The target is the single-stranded DNA-binding protein of Acetobacter: MPSVHVLTGHIGKNPEVHTFESGKQKASFSVAVNAGYMKDGEWQDETDWHDVVTFSPELIEKLTANPVKGRLVQVTGPLKPRKYTKQGESSPRTSWETIAFSRASVVFLGGKNTENDGGDNAG

The starting binder is a nanobody: QVQLQESGGGLVQAGGSLRLSCAASGTIDNIFWMGWYRQAPGKEREFVAAINSVGNPFYADSVKGRFTISRDNAKNTVYLQMNSLKPEDTAVYYCAVSAFGGDSPDPERYWGQGTQVTVSS

Predicted starting complex, target first:
Amino acid sequence: MPSVHVLTGHIGKNPEVHTFESGKQKASFSVAVNAGYMKDGEWQDETDWHDVVTFSPELIEKLTANPVKGRLVQVTGPLKPRKYTKQGESSPRTSWETIAFSRASVVFLGGKNTENDGGDNAG
Amino acid sequence: QVQLQESGGGLVQAGGSLRLSCAASGTIDNIFWMGWYRQAPGKEREFVAAINSVGNPFYADSVKGRFTISRDNAKNTVYLQMNSLKPEDTAVYYCAVSAFGGDSPDPERYWGQGTQVTVSS
């Protein structure tokens, strides 16, 4: 059974979309998870940032139909390492990404009930 | 941009209860957490309680078991139920909200004007 990473937090910036030579697309965004905690009687107002990527055309359409910066979401998918080397560096770096496979892998939480009548047709 | 309206402060005898409210307006979907700080005369402002956007609460040790933070997402309102009040709880209580806004990638903090809570012995 593969691992599953579940994130609940706020999208930081609108997703970046990249189109490959084949015409396939990848969308990337980050999710701010509230990691606030008490340490030695002091409140630590901290934010954990998590990277999310998707190759799903249906999910990319969902994420780009309207601005999503700041929206509360739940993201479900495996956590995968990605190795890369920055130009000018000799050592590889590792980034960790949550892979969102389908439209259902990102669920918008909260929001306005007065504007809810348009949400289902994007499906 | 978030605007805050506080209510519920007042005078109460030791052992009594009060319920503070703070209604937020503006960019409601972007609120990262809501909470309460307090400042007694001659002291620094201190953390009391916070509740994040998914409802997980956090408390200062001095108020655990006596205070309960909650939020009503439909009204974008945070509440602080304060039970078993002690004279040392006397302070101005400030609503605080952390929310995404402006050009910063990080959430920014917004403050209410404060409401006085006085606990007499």

The site lies on the target's strands around His10, Ala32, Asn34, Trp43 and Trp49, with loops supplying Asp45 and Lys69. The binder's Phe32 and Phe100 flank His10, to which its Ser53 forms a hydrogen bond. Its Phe47 and Phe58 lean on the target's Trp43, while its Trp33 and Arg109 engage the target's Asp45.

Residues are numbered sequentially, not by an antibody scheme. All structures and outcomes here are computed predictions, unverified by experiment. Each trial alters the parent sequence, meaning the best design so far.

Trial 1. Carrying I28E/F32S/F100R, the modelled complex appears less stable than the parent's. Binder Ile28 has no steady contact, but Phe32 covers the target's His10, Ala32, Val33, Asn34 and Thr47, and Phe100 meets His10, Ala32 and Trp49. The variant cannot be placed reliably. Trading both rings for polar groups probably costs buried surface, though the changes cannot be separated.

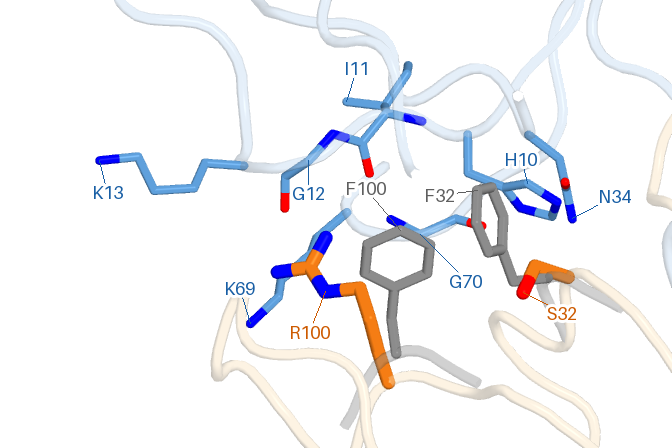
F32S/F100R laid onto the parent's pose near His10, Asn34 and Lys69, with old side chains gray, new ones orange and target residues blue. Throughout, dashed lines are the polar contacts of just the one model drawn; a bond that most other predictions lack is treated as absent in the text.

Trial 2. Judged against the parent, the W33A/F100T variant's predicted hold is far looser. Binder Trp33 both rests against and hydrogen-bonds to the target's Asp45. Alanine can hardly do either, and threonine lacks the breadth of Phe100. With no dependable pose, either loss could be responsible.

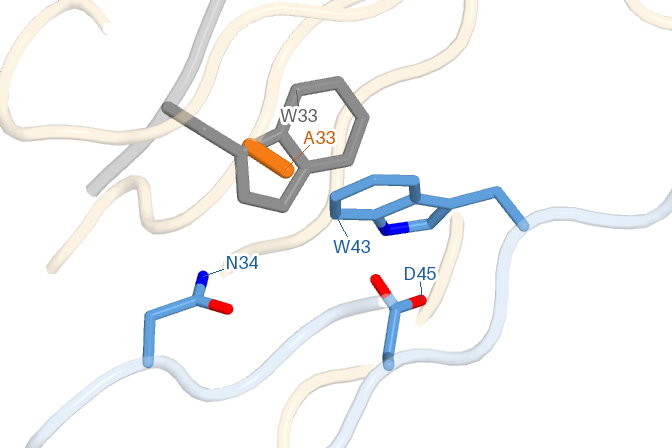
W33A beside the target's Asn34, Trp43 and Asp45.

Trial 3. Basically, F58V pushes predicted binding sharply downward. This lone change in CDR2 removes a ring lying against the target's Trp43, and the binder's placement becomes uncertain. Valine is hydrophobic too, but probably too short to reach across the indole.

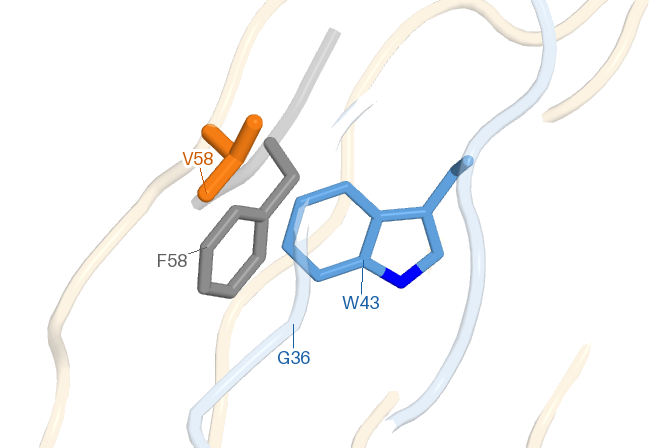
F58V beside the target's Gly36 and Trp43.

Trial 4. With S53A/G101E, the modelled complex appears far less stable, and no clear pose emerges. Alanine lacks the hydroxyl with which binder Ser53, lying between the target's His10 and Leu72, can form a hydrogen bond. Gly101 has no steady contact, but glutamate adds bulk and charge to CDR3. Either could matter.

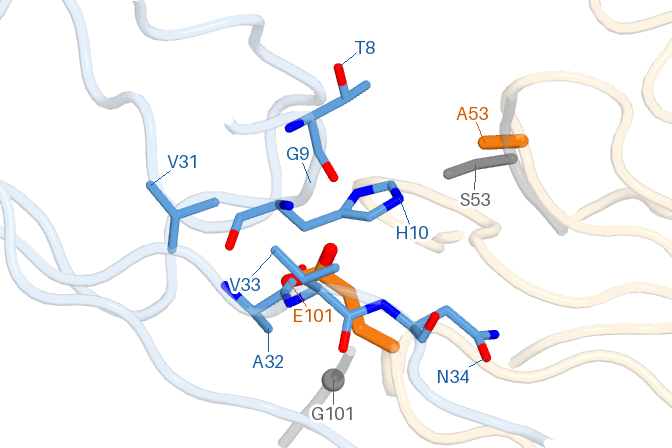
S53A/G101E laid onto the parent's pose near the target's Thr8, His10 and Asn34.

Trial 5. The predicted hold of D29T/V54L is neither firmer nor looser than the parent's. Binder position 29 gives up its hydrogen bond to the backbone of the target's Gly111. Meanwhile Leu54 settles against Thr8 and Leu72, which valine only grazed, and binder Asn30 bonds to the Gly70 backbone. Gains and losses may cancel, and the parent stays.

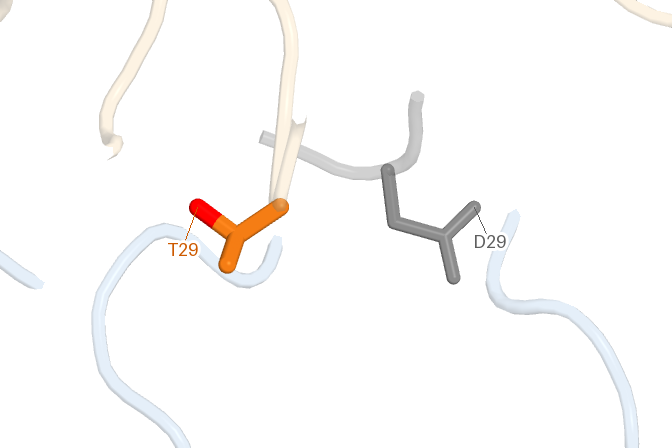
D29T, with the old binder laid onto the new pose and no target residue near enough to draw.

Trial 6. D29Y/N52D/S98K pushes predicted binding upward. Binder Tyr29 exchanges the Gly111 bond for contact with the target's Arg71. Asp52 hydrogen-bonds to Asn34, which asparagine only brushed. Lys98 forms a salt bridge with Asp45 where serine made no steady contact, bringing more positive charge to this acidic residue. Each is a plausible contributor, and all are carried forward.

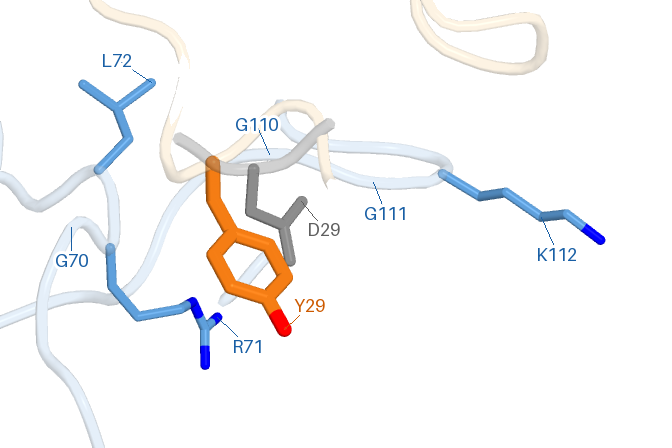
D29Y near the target's Gly70, Arg71, Leu72 and Gly111.

Trial 7. Carrying S53N/S104E, the modelled complex appears far less stable than the new parent's, and its geometry is unresolved. Asparagine can form hydrogen bonds, but may be too large for serine's place beside the target's His10. Binder Ser104 bonds to Lys69 through its backbone, so a glutamate there need not help, despite the attractive charge.

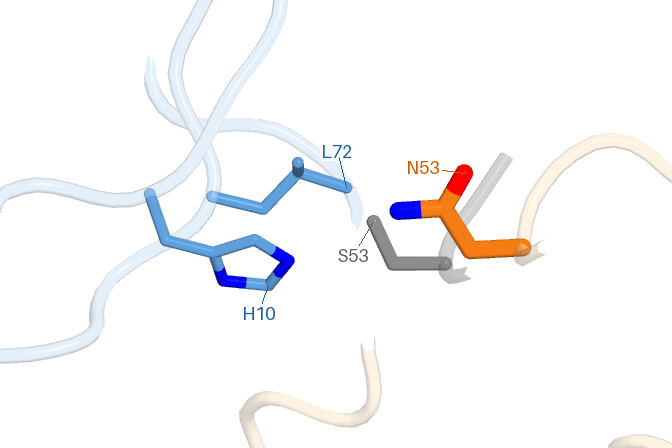
S53N beside the target's His10 and Leu72.

Trial 8. Against the parent, N30I/I31V/F58I has a looser predicted hold. Binder Ile30 adds the target's His10 to its Gly70 contact, Val31 skims His10 as isoleucine did, and Ile58 reaches Met38 as well as Trp43. Binder Tyr37 also meets Trp43. However, Tyr29 leaves Arg71, Ser53 leaves Leu72 and Phe100 leaves His10. The new hydrophobic contacts seem not to repay these losses.

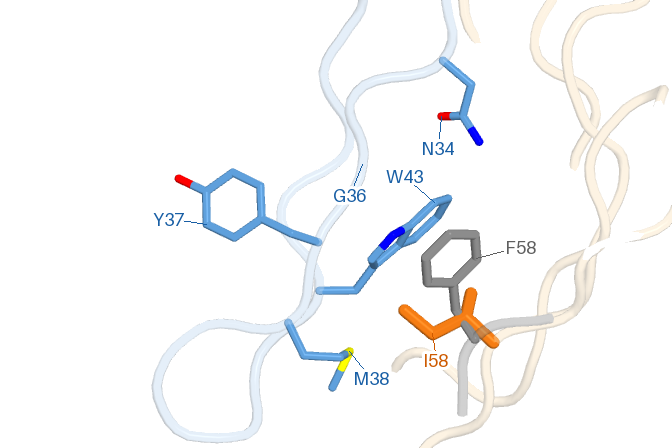
F58I near the target's Met38 and Trp43.

Trial 9. G101A moves predicted binding upward. Neither glycine nor alanine touches the target steadily, so direct contacts do not explain this. A small methyl group may restrain CDR3 next to Phe100. Elsewhere, binder Tyr29 moves from the target's Arg71 to Lys69, and Asn30 gains contact with His10 and a bond to the Gly70 backbone. Ala101 joins the parent sequence.

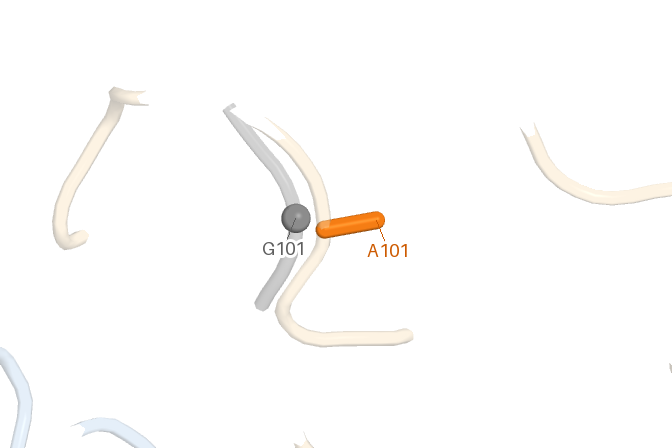
G101A, with no target residue near enough to draw.

Trial 10. With W33F alone, the modelled complex appears far less stable and has no trustworthy pose. Phenylalanine keeps an aromatic ring, but it is smaller and lacks the indole NH that can donate a hydrogen bond to the target's Asp45. Aromatic character alone seems insufficient here.

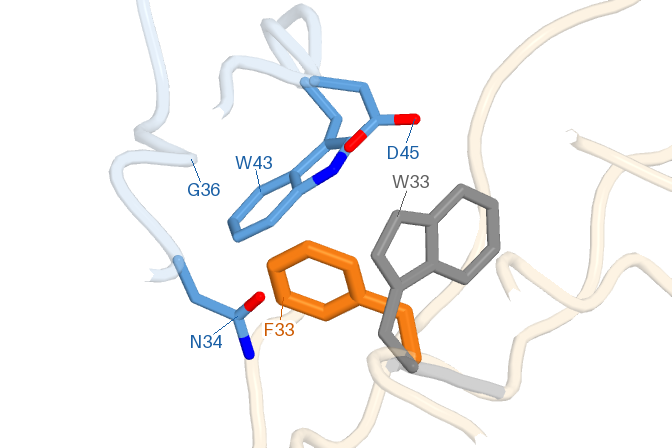
W33F beside the target's Asn34, Trp43 and Asp45.

Trial 11. The I31L/S104P/D106S variant's predicted hold is far looser than the parent's. Binder Pro104 loses the backbone bond to the target's Lys69 and only grazes Lys13. Positions 31 and 106 lose their light contacts with His10 and Trp49. The binder shifts, making some new contacts but pulling Asn30 from Gly70 and Phe32 from Ala32. Proline may distort CDR3, although it is not tested alone.

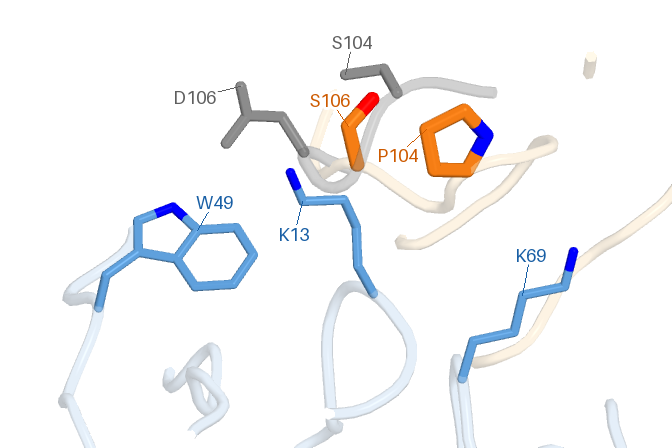
S104P/D106S near the target's Lys13, Trp49 and Lys69.

Trial 12. Basically, S53H drives predicted binding far downward, leaving the pose undetermined. This time binder position 53 changes alone. An imidazole probably crowds the target's His10 where a hydroxyl fits. Together with the alanine and asparagine variants, this suggests a need for a side chain both small and polar.

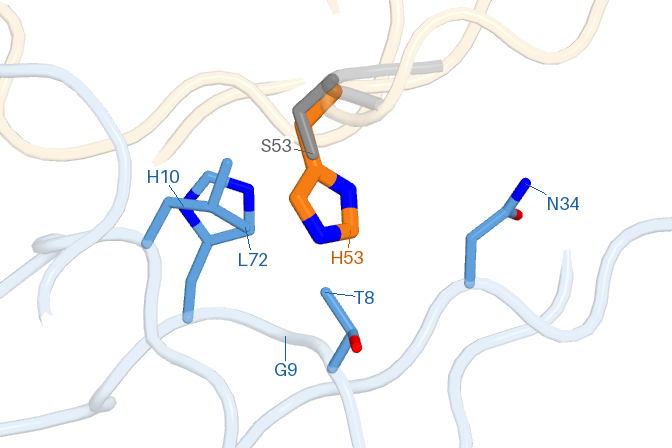
S53H laid onto the parent's pose near the target's Thr8, His10 and Leu72.

Trial 13. Carrying N30D/F32L/S104R, the modelled complex appears far less stable, with no reliable placement. Binder Asp30 cannot donate a side-chain hydrogen bond to the target's Gly70 backbone as asparagine can. Leu32 offers no flat ring to the patch between His10 and Thr47, and Arg104 brings like charge toward Lys69. Any of these might contribute.

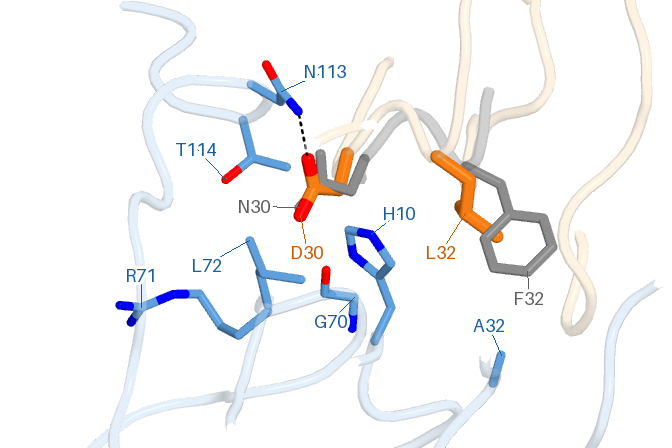
N30D/F32L near the target's His10, Ala32 and Gly70.

Trial 14. Judged against the parent, the N30G/V54I variant's predicted hold is firmer. Binder Gly30 surrenders asparagine's hydrogen bond and His10 contact, and merely brushes the target's Gly70. Ile54 stays against Leu72, and Phe100 gains contact with Ala32. Glycine may let CDR1 relax, or isoleucine may cover Leu72 more fully. Both changes are carried forward.

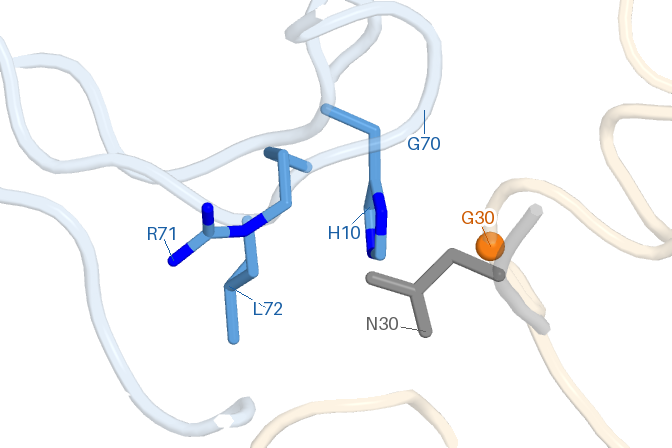
N30G near the target's His10, Gly70 and Leu72.

Trial 15. G30Q/W33Y pushes predicted binding steeply downward, and the binder finds no definite pose. Glutamine restores bulk beside the target's Gly70. Tyrosine can donate a hydrogen bond, but from a different position than tryptophan, so it may miss Asp45. That would fit the phenylalanine result, though Gln30 may share the cost.

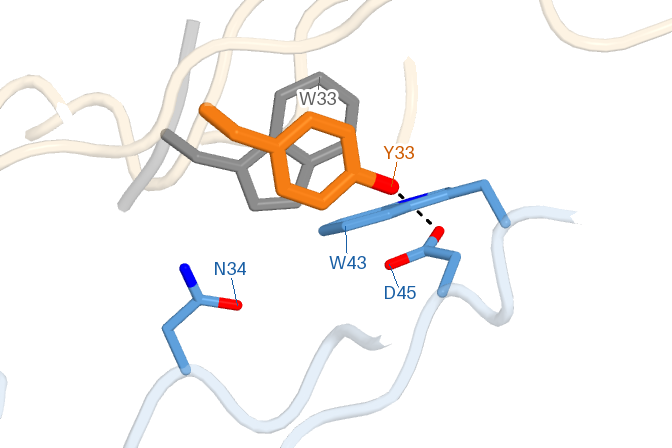
W33Y beside the target's Asn34, Trp43 and Asp45.

Trial 16. With Y29D/F32G/S104D, the modelled complex appears far less stable. Binder Asp29 forms a salt bridge with the target's Lys69, and Asp104 keeps the backbone bond to it. But Gly32 retains only a trace of the ring's broad contact, at His10. Binder Asp52 loses its Asn34 bond, Ser53 loosens from His10 and Pro105 leaves Lys13, despite new contacts at Trp43 and Leu72. The missing ring is the likeliest cause.

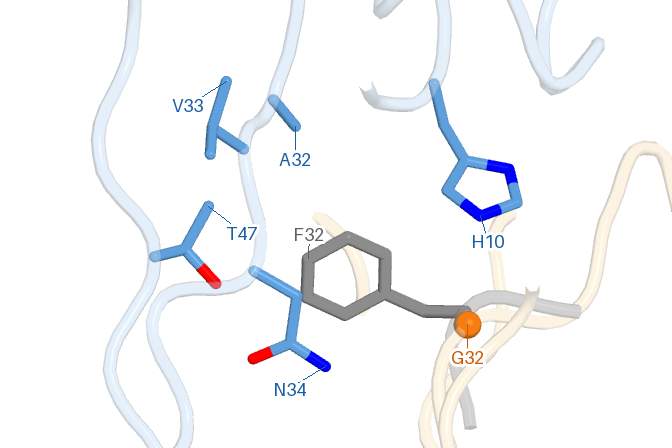
F32G near the target's His10, Ala32, Val33, Asn34 and Thr47.

The best design comes from trial 14 and carries D29Y/N30G/N52D/V54I/S98K/G101A. It is predicted to bind far better than the start, with a confidently modelled interface: QVQLQESGGGLVQAGGSLRLSCAASGTIYGIFWMGWYRQAPGKEREFVAAIDSIGNPFYADSVKGRFTISRDNAKNTVYLQMNSLKPEDTAVYYCAVKAFAGDSPDPERYWGQGTQVTVSS

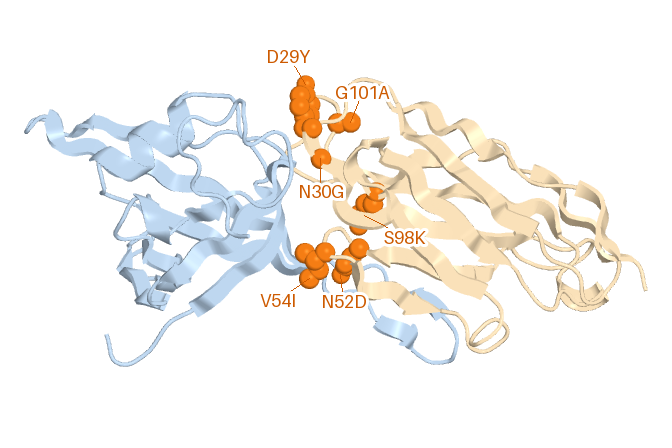
The final complex, with the target pale blue, the binder pale orange and side chains that differ from the start as orange spheres.

For this target, the predictions favor binder phenylalanines at 32 and 100, around the target's His10 and Ala32, and at 58, which joins Phe47 against Trp43. They favor serine at 53 for His10, and tryptophan at 33 for Asp45, with Lys98 and Arg109 supplying positive charge there. Single changes support Trp33, Ser53 and Phe58 directly, while the case for Phe32 and Phe100 rests on combined changes.

Around this core, the predictions favor alanine at 101 and, as parts of combinations, tyrosine at 29 against the target's Lys69, glycine at 30, aspartate at 52 for Asn34 and a hydrophobic residue at 54 against Leu72. CDR3 should keep its backbone bonds from Gly102 and Ser104 to Lys69. The models argue against shrinking the aromatic residues, enlarging position 53, or expecting an extra salt bridge to make up for a lost ring.